# Minibinder variants against a bS18 acetyltransferase

The target was [ribosomal protein bS18]-alanine N-acetyltransferase from Eubacteriales, an enzyme that acetylates the amino terminus of a ribosomal protein. The site lay across several strands and the neighbouring helix and loops, mixing exposed hydrophobic side chains with many acidic ones.

Target sequence: MVIEDLEQVAELEQRSFSDSWSKHLLEDMLNSELDEAWVLEEEPGTVAAYANFRFFSGEGELMRIAVLPEFRGRGYSRKLMERLEKSSLERGVPELTLEVRAGNEAAIRLYKSCGFQTEAVRKDYYRNPREDALILWRRGFLGIPT

Starting minibinder, 86 residues: SRKDLIQFAAALRLFVKQKKSPDTQERYLSRAYKAVGGSPELEAMYQAYLKFKAAAQAHEGDEEVLQALREEFVAFLEEMKARLEQ

Predicted structure:
């Protein structure tokens, strides 16, 4: 992701999340050495999906993943998850975590297919609507425990 | 290292602006202690976080107050980051 993508990513955020990240927050994120921000383009200059990964102290986290509704069902989320796995390998960071709405069955199936397992629940973590979060971990590279 | 403290301050600032839960912020504080082994700067950030958490809990449901508290804590983290960069 480059600074020219920020306007489209900010729009994608607003369409995807009730508590969307501002363009300024996305710029801060782009300047963070701990963060990797990736976009997938349907065509040059057209952002279809993005993700943000954060790596600190031997752990990685999927901070955000979103696909524009009109581009869902085309494997973009899976491609971003494959990028996360590659970044985990490149950085030597075998432990990955994420937070997901307990009712987001499609996302949970995707994450489990990538080797993530539910390890905790955070009660009433999300708003609009109020919902529990599942805390998922992928232990070991490629989901193979070390 | 001093670079790790700067990166931690930047990450915590993002978590506050992203309105992440206390559990998430505390997980990052624990990671920071593990990474740098404690320092006056990390202790100062931890004490500021505890003050922010207590005030936020006392004003739960009052979004205007909560936003002002977040902005105050973010300003402290920005100042800490700037000091570490010198």
């Amino acid at each position: 992701m480059v600074i020219e993508d920020l306007e489209q990513v900010a729009e994608l955020e607003q369409r995807s999340f009730s508590d969307s990240w501002s363009k300024h927050l996305l710029e801060d994120m782009l300047n963070s050495e701990l963060d990797e921000a990736w976009v997938l383009e349907e065509e040059p200059g057209t952002v279809a999906a993005y993700a943000n990964f954060r790596f600190f102290s031997g752990e990685g986290e999927l901070m955000r993943i979103a696909v524009l509704p009109e581009f869902r069902g085309r494997g973009y989320s899976r491609k971003l998850m494959e990028r996360l796995e590659k970044s985990s390998l490149e950085r030597g960071v075998p432990e990955l975590t994420l937070e997901v709405r307990a009712g987001n069955e499609a996302a949970i199936r995707l994450y489990k297919s990538c080797g993530f397992q539910t390890e905790a629940v955070r009660k009433d973590y999300y708003r609009n609507p109020r919902e529990d979060a599942l805390i998922l971990w992928r232990r070991g590279f490629l989901g193979i425990p070390t | 290292s001093r670079k790790d403290l700067i990166q931690f301050a930047a990450a915590l600032r993002l978590f506050v602006k992203q309105k992440k839960s206390p559990d998430t912020q505390e997980r990052y504080l624990s990671r920071a202690y593990k990474a740098v082994g404690g320092s006056p700067e990390l202790e100062a950030m931890y004490q500021a976080y505890l003050k922010f958490k207590a005030a936020a809990q006392a004003h739960e449901g009052d979004e205007e107050v909560l936003q002002a508290l977040r902005e105050e804590f973010v300003a402290f983290l920005e100042e800490m980051k700037a000091r570490l960069e010198q």

Structures and binding changes alike came from computer predictions of each variant's interface, and nothing was measured.

The target's strands presented hydrophobic Phe56 and Met63, basic Arg54, and acidic Glu59, Glu61 and Glu99. From the starting binder's first helix, Phe8 met target Phe56, Leu14 and Phe15 lay against target Arg54, and Arg13 and Lys17 formed salt bridges with target Asp28. The binder's following loop and second helix offered Lys20, Arg27 and Arg31 to the strand glutamates. Each mutant was made from, and compared with, the parent sequence, meaning the best binder so far.

(1) The mutation p.Lys3Leu, early in the first helix, left the ranking about the same. Binder Lys3 had formed a salt bridge with target Glu33, whereas leucine found no lasting partner. That ion pair probably contributed little, as is common where water competes for charged groups. The parent sequence was kept.

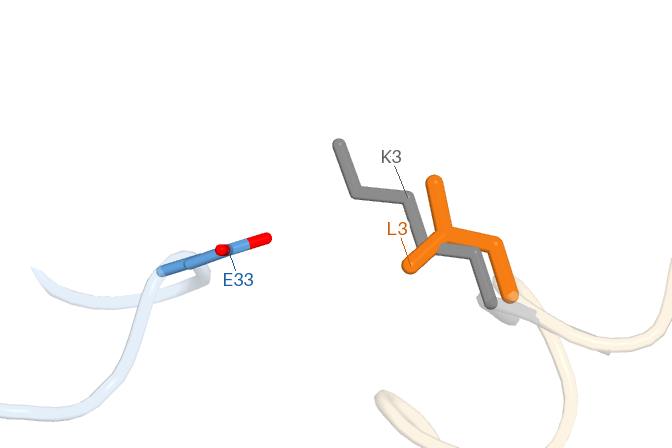
The p.Lys3Leu mutation and target Glu33, with the old side chain gray, the new one orange and target residues blue. Each close-up shows one of several predicted models, with close polar atoms joined by dashes; a bond that most other predictions lack is treated as absent in the text.

(2) Together, p.Phe15Met and p.Gln18Leu in the first helix ranked level with the parent sequence and were not kept. Binder Phe15 had rested against target Arg54 and Met63, and binder Gln18 against target Trp21 and Leu25. Both replacements could plausibly supply nonpolar contact, but the mutant's placement was too uncertain to tell.

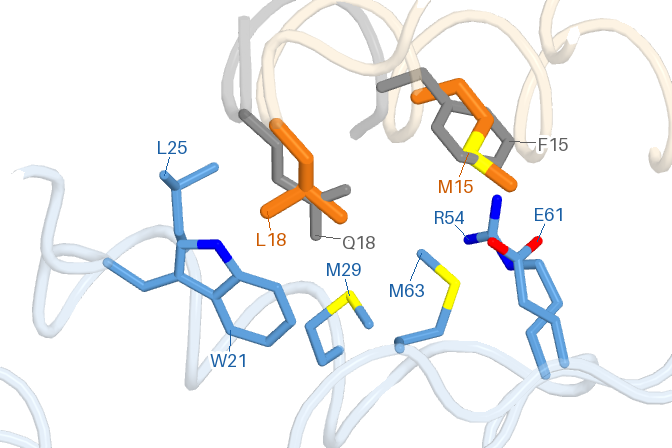
The p.Phe15Met and p.Gln18Leu mutations with target Trp21, Leu25, Arg54 and Met63.

(3) In the loop after the first helix, p.Lys19Arg made no appreciable difference to the ranking and was set aside. Binder Lys19 had only grazed target Asp19, and arginine held no consistent contact. Exchanging one positive side chain for another seemed to matter little at this edge of the site.

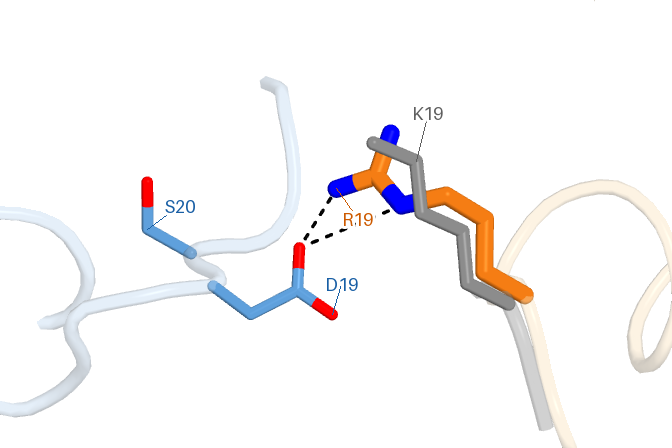
The p.Lys19Arg mutation with target Asp19 and Ser20.

(4) The second-helix mutant p.Arg31His ranked alongside the parent sequence, which stayed in place. Like arginine, histidine lay against target Phe56, Ser57 and Glu59, although a hydrogen bond replaced the salt bridge to that glutamate. Binder Lys19 also gained a salt bridge with target Asp19. The similar footprint may explain the similar result.

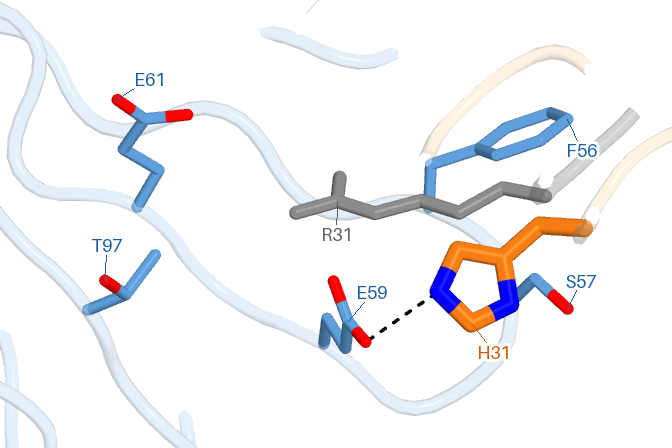
The p.Arg31His mutation with target Phe56, Ser57 and Glu59.

(5) With p.Ala10Glu in the first helix, the binder was predicted to bind more tightly. Alanine had made no lasting contact, but the longer glutamate hydrogen-bonded to target Ser32 and leaned on target Leu34. Its carboxylate and methylene groups appeared well suited to a hydroxyl beside a hydrocarbon. Elsewhere, binder Gln7 reached target Phe56, while binder Lys17 left target Leu25. This mutant became the parent sequence.

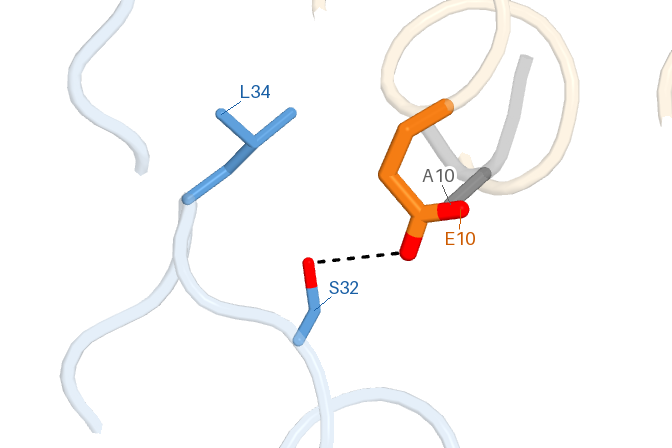
The p.Ala10Glu mutation with target Ser32 and Leu34.

(6) Combining p.Phe8Trp in the first helix with p.Arg27Thr in the second left the rank essentially unchanged. Tryptophan preserved the contact with target Phe56 and added packing and a hydrogen bond to target Ser57. Threonine gave up arginine's salt bridges to target Glu59 and Glu61 and only brushed target Arg122. Other losses included the salt bridge from binder Asp23 to target Arg122. Gains and losses may have cancelled, and neither mutation was retained.

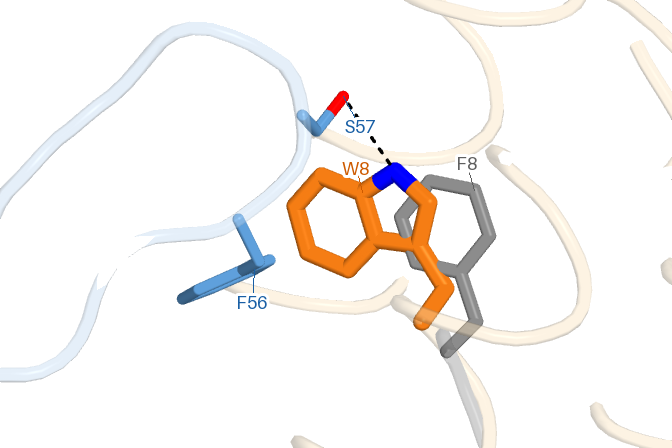
The p.Phe8Trp mutation with target Phe56 and Ser57.

(7) A charge reversal in a later loop, p.Glu60Lys, was predicted to bind about as tightly as the parent sequence. Neither side chain engaged the target consistently, suggesting that extra positive charge without a partner offered little, even against an acidic site. It was not carried forward.

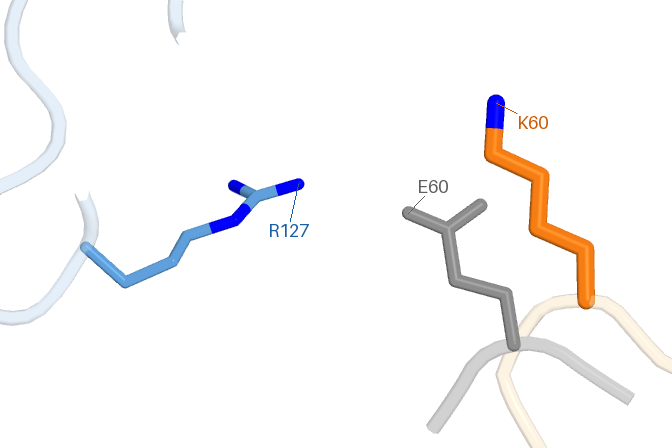
The p.Glu60Lys mutation with target Arg127.

(8) The mutant carrying p.Glu10Tyr and p.Arg31Val ranked lower and was dropped. Binder Glu10 had bonded to target Ser32, and binder Arg31 to target Glu59 and the backbone of target Phe56. Tyrosine was bulkier than glutamate, and valine lacked arginine's charge and reach. No reliable arrangement emerged, however, and the effects of the mutations could not be separated.

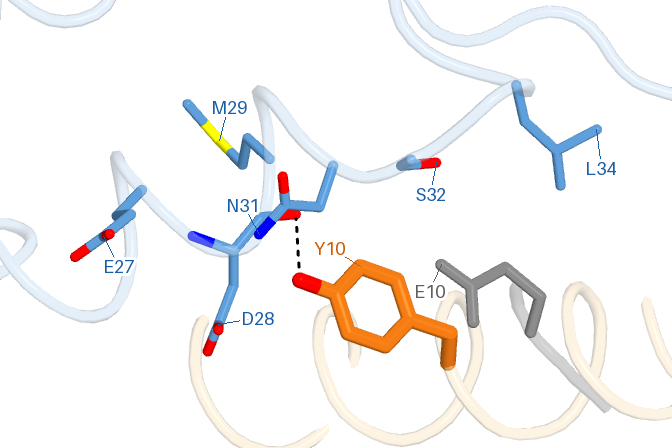
The p.Glu10Tyr mutation with target Asp28, Ser32, Leu34 and their neighbours.

(9) Little changed in the ranking with p.Arg31Lys, so the parent sequence stood. Lysine kept the salt bridge to target Glu59 and donated a hydrogen bond to the target backbone at Ser57 instead of Phe56. Binder Lys20 also gained a salt bridge with target Glu61. Another long, positive side chain apparently did much the same job.

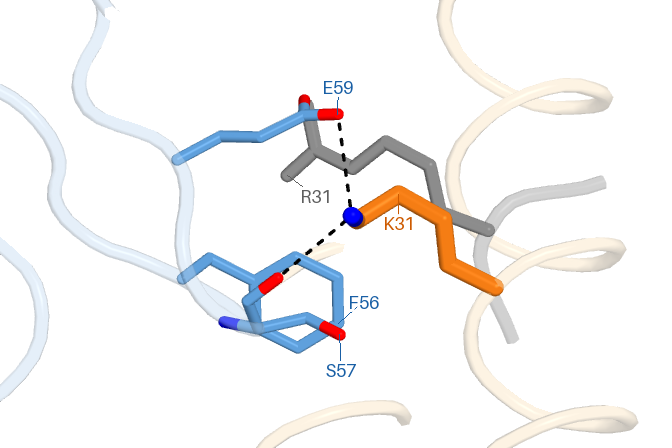
The p.Arg31Lys mutation with target Phe56, Ser57 and Glu59.

(10) On its own, p.Glu10Ile gave a mutant predicted to bind more weakly, and it was discarded. Its position on the target was unresolved. Isoleucine might in principle have suited target Leu34, but its side chain could not replace the hydrogen bond to target Ser32, suggesting that nonpolar contact alone was insufficient here.

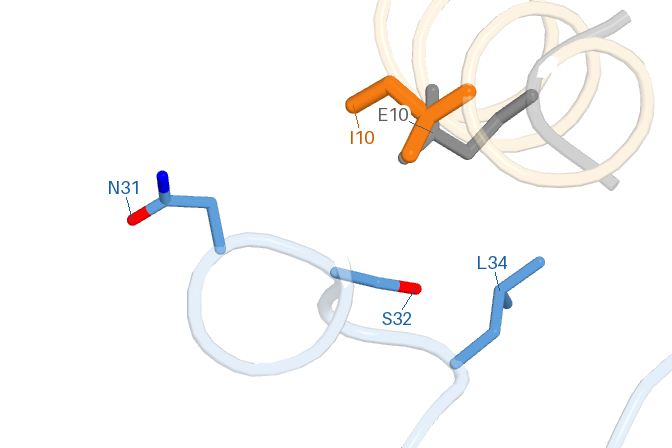
The p.Glu10Ile mutation with target Asn31, Ser32 and Leu34.

(11) The first-helix pair p.Glu10Pro and p.Leu14Ala ranked far lower and was rejected. In the parent sequence, Glu10 met target Ser32 and Leu34, and binder Leu14 lay against target Arg54. Proline lacks a backbone amide hydrogen and may have disrupted the helix, while alanine removed most of leucine's packing surface. With no dependable model of the complex, both explanations remained tentative.

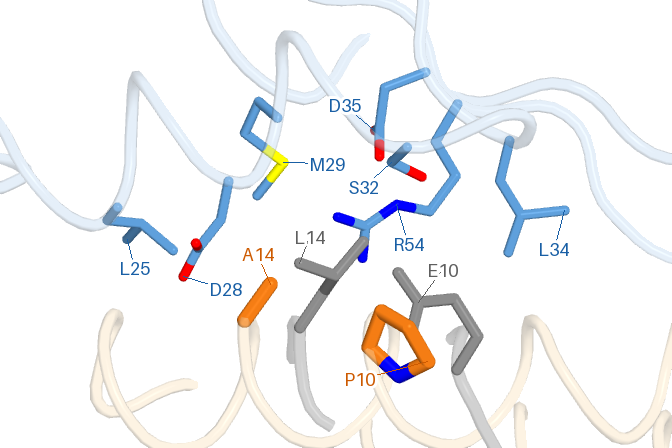
The p.Glu10Pro and p.Leu14Ala mutations with target Ser32, Leu34, Arg54 and nearby residues.

(12) Reversing a first-helix charge with p.Glu10Arg lowered the rank, and glutamate was retained. The mutant could not be placed with confidence. Arginine may have fitted poorly beside target Ser32 and Leu34, being longer than glutamate and a hydrogen-bond donor rather than an acceptor. The site's overall acidity was a poor guide to this position.

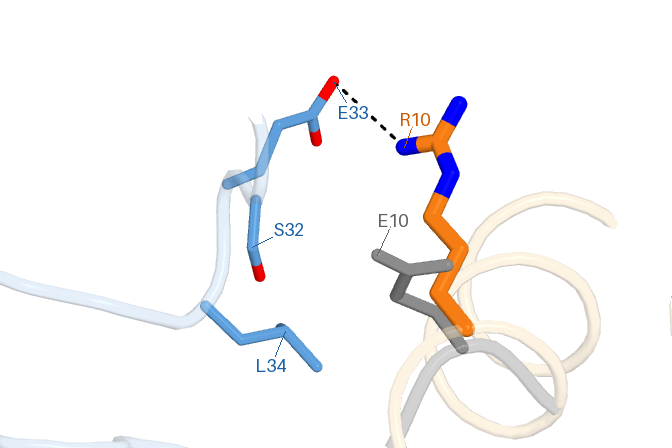
The p.Glu10Arg mutation with target Ser32, Glu33 and Leu34.

(13) When p.Leu14Gln accompanied p.Arg31Asn, the binder was predicted to bind far more weakly, and neither was kept. Glutamine put a polar amide where leucine had met target Arg54, and short, neutral asparagine could not reproduce the salt bridge to target Glu59. Either could have contributed, but the modelled complex was too uncertain to reveal their contacts.

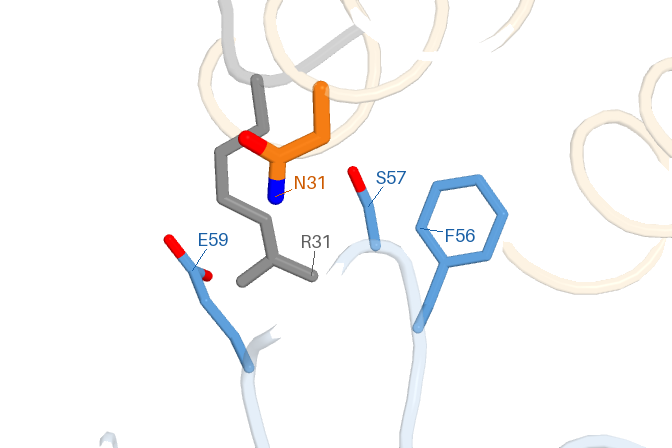
The p.Arg31Asn mutation with target Phe56, Ser57 and Glu59.

(14) Near the start of the first helix, p.Asp4Val ranked far higher and became the parent sequence. Aspartate had only skimmed target Phe56, whereas valine settled against the ring. Binder Tyr28 also gained contact with target Arg54, although binder Asp23 lost its salt bridge to target Arg122. The benefit plausibly came from better nonpolar packing, from removing a negative charge beside a hydrophobic patch, or from both.

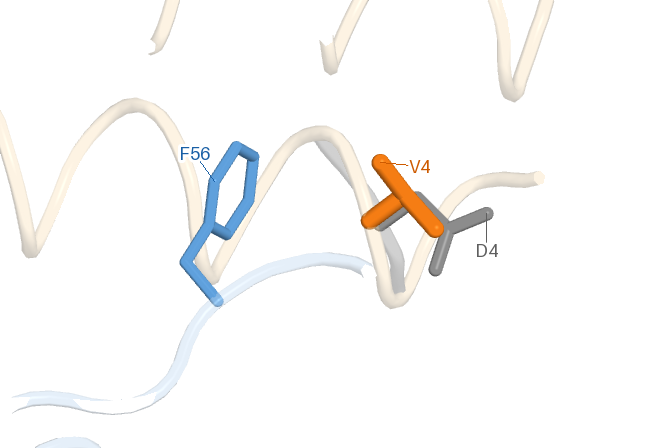
The p.Asp4Val mutation with target Phe56.

(15) The second-helix mutation p.Tyr28Phe sent the ranking far lower and was not adopted. Binder Tyr28 had lain against target Arg54 and Phe56 while hydrogen-bonding to target Glu61. Phenylalanine retained only the contact with target Phe56. Removing the hydroxyl may have left a bulky, nonpolar ring near charged target groups with nothing to offer them.

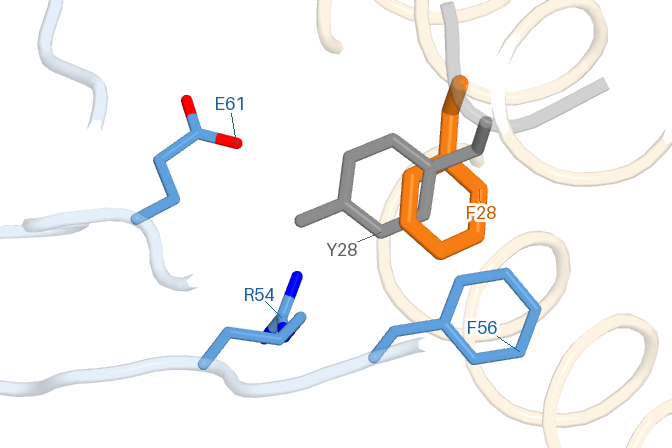
The p.Tyr28Phe mutation with target Arg54, Phe56 and Glu61.

(16) A mutant with both p.Gln7Arg and p.Leu14Ile in the first helix ranked far below the parent sequence and was abandoned. Binder Gln7 had touched target Leu34 and Phe56, and binder Leu14 had touched target Met29 and Arg54. A new charge beside hydrophobic residues, or branching closer to the backbone, could have spoiled the fit. No trustworthy placement was available to distinguish these possibilities.

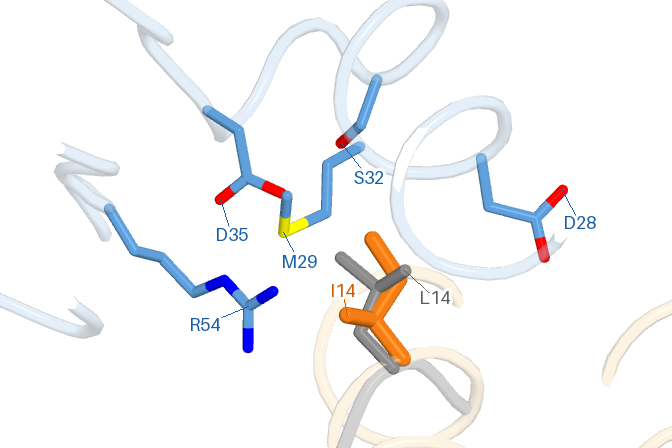
The p.Leu14Ile mutation with target Met29, Arg54 and surrounding residues.

(17) Pairing p.Lys20Arg in the loop with p.Tyr28Thr in the second helix ranked higher, and both entered the parent sequence. Arginine kept lysine's salt bridge to target Glu99 and also reached target Glu61, while threonine gave up tyrosine's contacts apart from a faint touch on target Phe56. Binder Phe8, Ala11 and Phe15 gained packing against target Ser57, Phe56 and Arg54, respectively. Binder Val4 and Gln7 left target Phe56, and binder Arg27 lost its bridge to target Glu61. Binder Arg20 may have taken over tyrosine's polar role while the small threonine, unlike phenylalanine, let the interface repack. Neither mutation was tested alone, so the credit belonged to the pair.

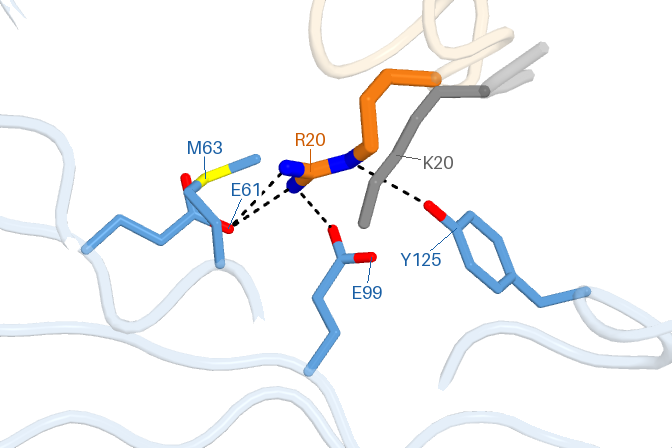
The p.Lys20Arg mutation with target Glu61, Met63, Glu99 and Tyr125.

(18) With p.Phe15Ala in the first helix and p.Glu78Arg in the fourth, predicted binding was weaker, and the parent sequence was kept. Binder Phe15 had spanned target Arg54, Phe56 and Met63, but alanine scarcely reached the first of these. Binder Arg78 made a new salt bridge to target Asp28, while binder Arg20 came close to the like charge of target Arg54. Lost packing and repulsion probably outweighed the added ion pair.

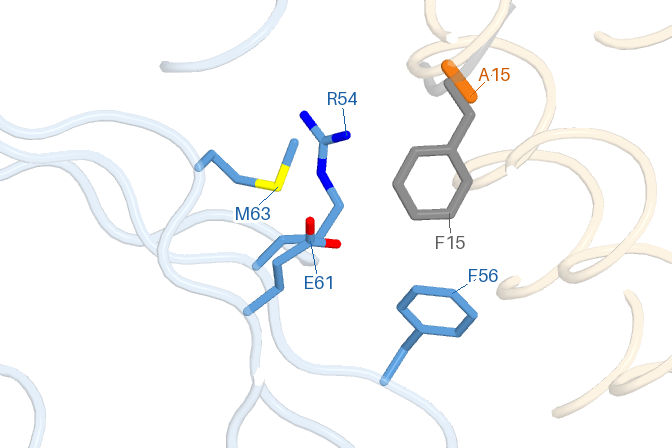
The p.Phe15Ala mutation with target Arg54, Phe56, Glu61 and Met63.

(19) The loop mutant p.Arg20Tyr ranked far lower and was not retained. The salt bridges to target Glu61 and Glu99 disappeared, and tyrosine rested against target Asp19 as the binder shifted. Binder Thr28 gained packing with target Phe56, but binder Phe8 left target Ser57, and binder Phe15 left target Arg54 and Phe56. The loop's positive charge had probably helped to hold the wider interface in register.

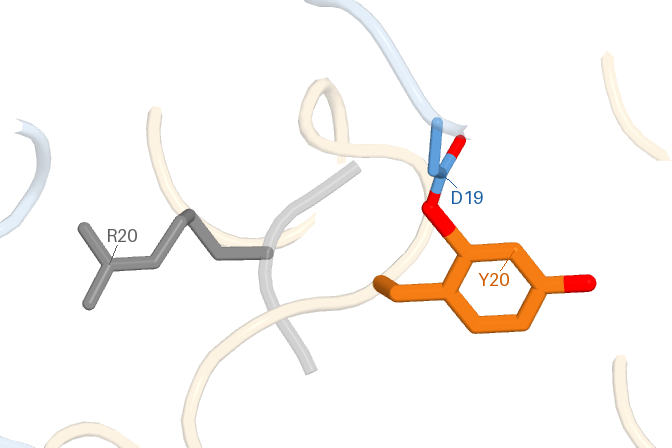
The p.Arg20Tyr mutation with target Asp19, showing the old binder laid onto the new pose.

The best design overall was mutant 17, which carried p.Asp4Val, p.Ala10Glu, p.Lys20Arg and p.Tyr28Thr. It ranked far higher than the starting binder, and its interface was predicted with confidence.

Final sequence: SRKVLIQFAEALRLFVKQKRSPDTQERTLSRAYKAVGGSPELEAMYQAYLKFKAAAQAHEGDEEVLQALREEFVAFLEEMKARLEQ

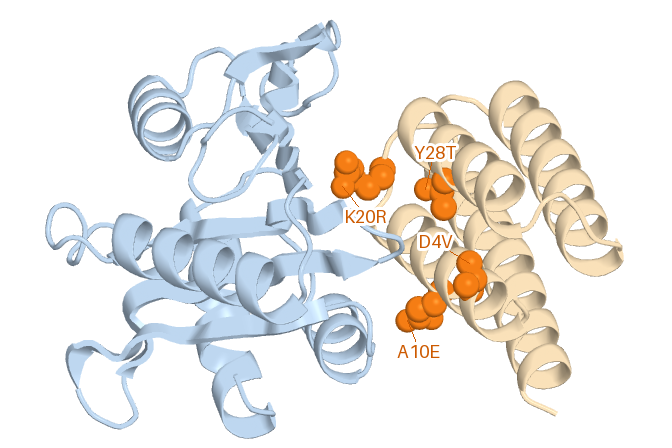
The final complex, with the target pale blue, the binder pale orange and side chains that differ from the start as orange spheres.

The predictions favored a first helix that covered the target's strands with hydrophobic side chains. Binder Phe8, Ala11, Leu14 and Phe15 formed that surface around target Arg54, Phe56 and Met63, and valine was much preferred to aspartate at binder position 4. Tryptophan at 8 and methionine at 15 were tolerated in paired mutants. At binder position 10, glutamate was the best residue tried, meeting target Ser32 and Leu34.

Around this core, the predictions favored positive groups with specific partners: binder Arg20 with target Glu61 and Glu99, in combination with a small threonine at binder position 28. Binder Arg27 and Arg31 paired with target Glu59, and lysine or histidine served about equally well at binder position 31. Binder Arg13 and Lys17 bridged to target Asp28, though their importance went untested.

The predictions disfavored isoleucine or arginine at binder position 10, tyrosine at 20, and phenylalanine in place of Tyr28. On the less direct evidence of paired mutations, they also argued against arginine at 7, proline or tyrosine at 10, replacing Leu14, shrinking Phe15 to alanine, and short, neutral side chains at 31.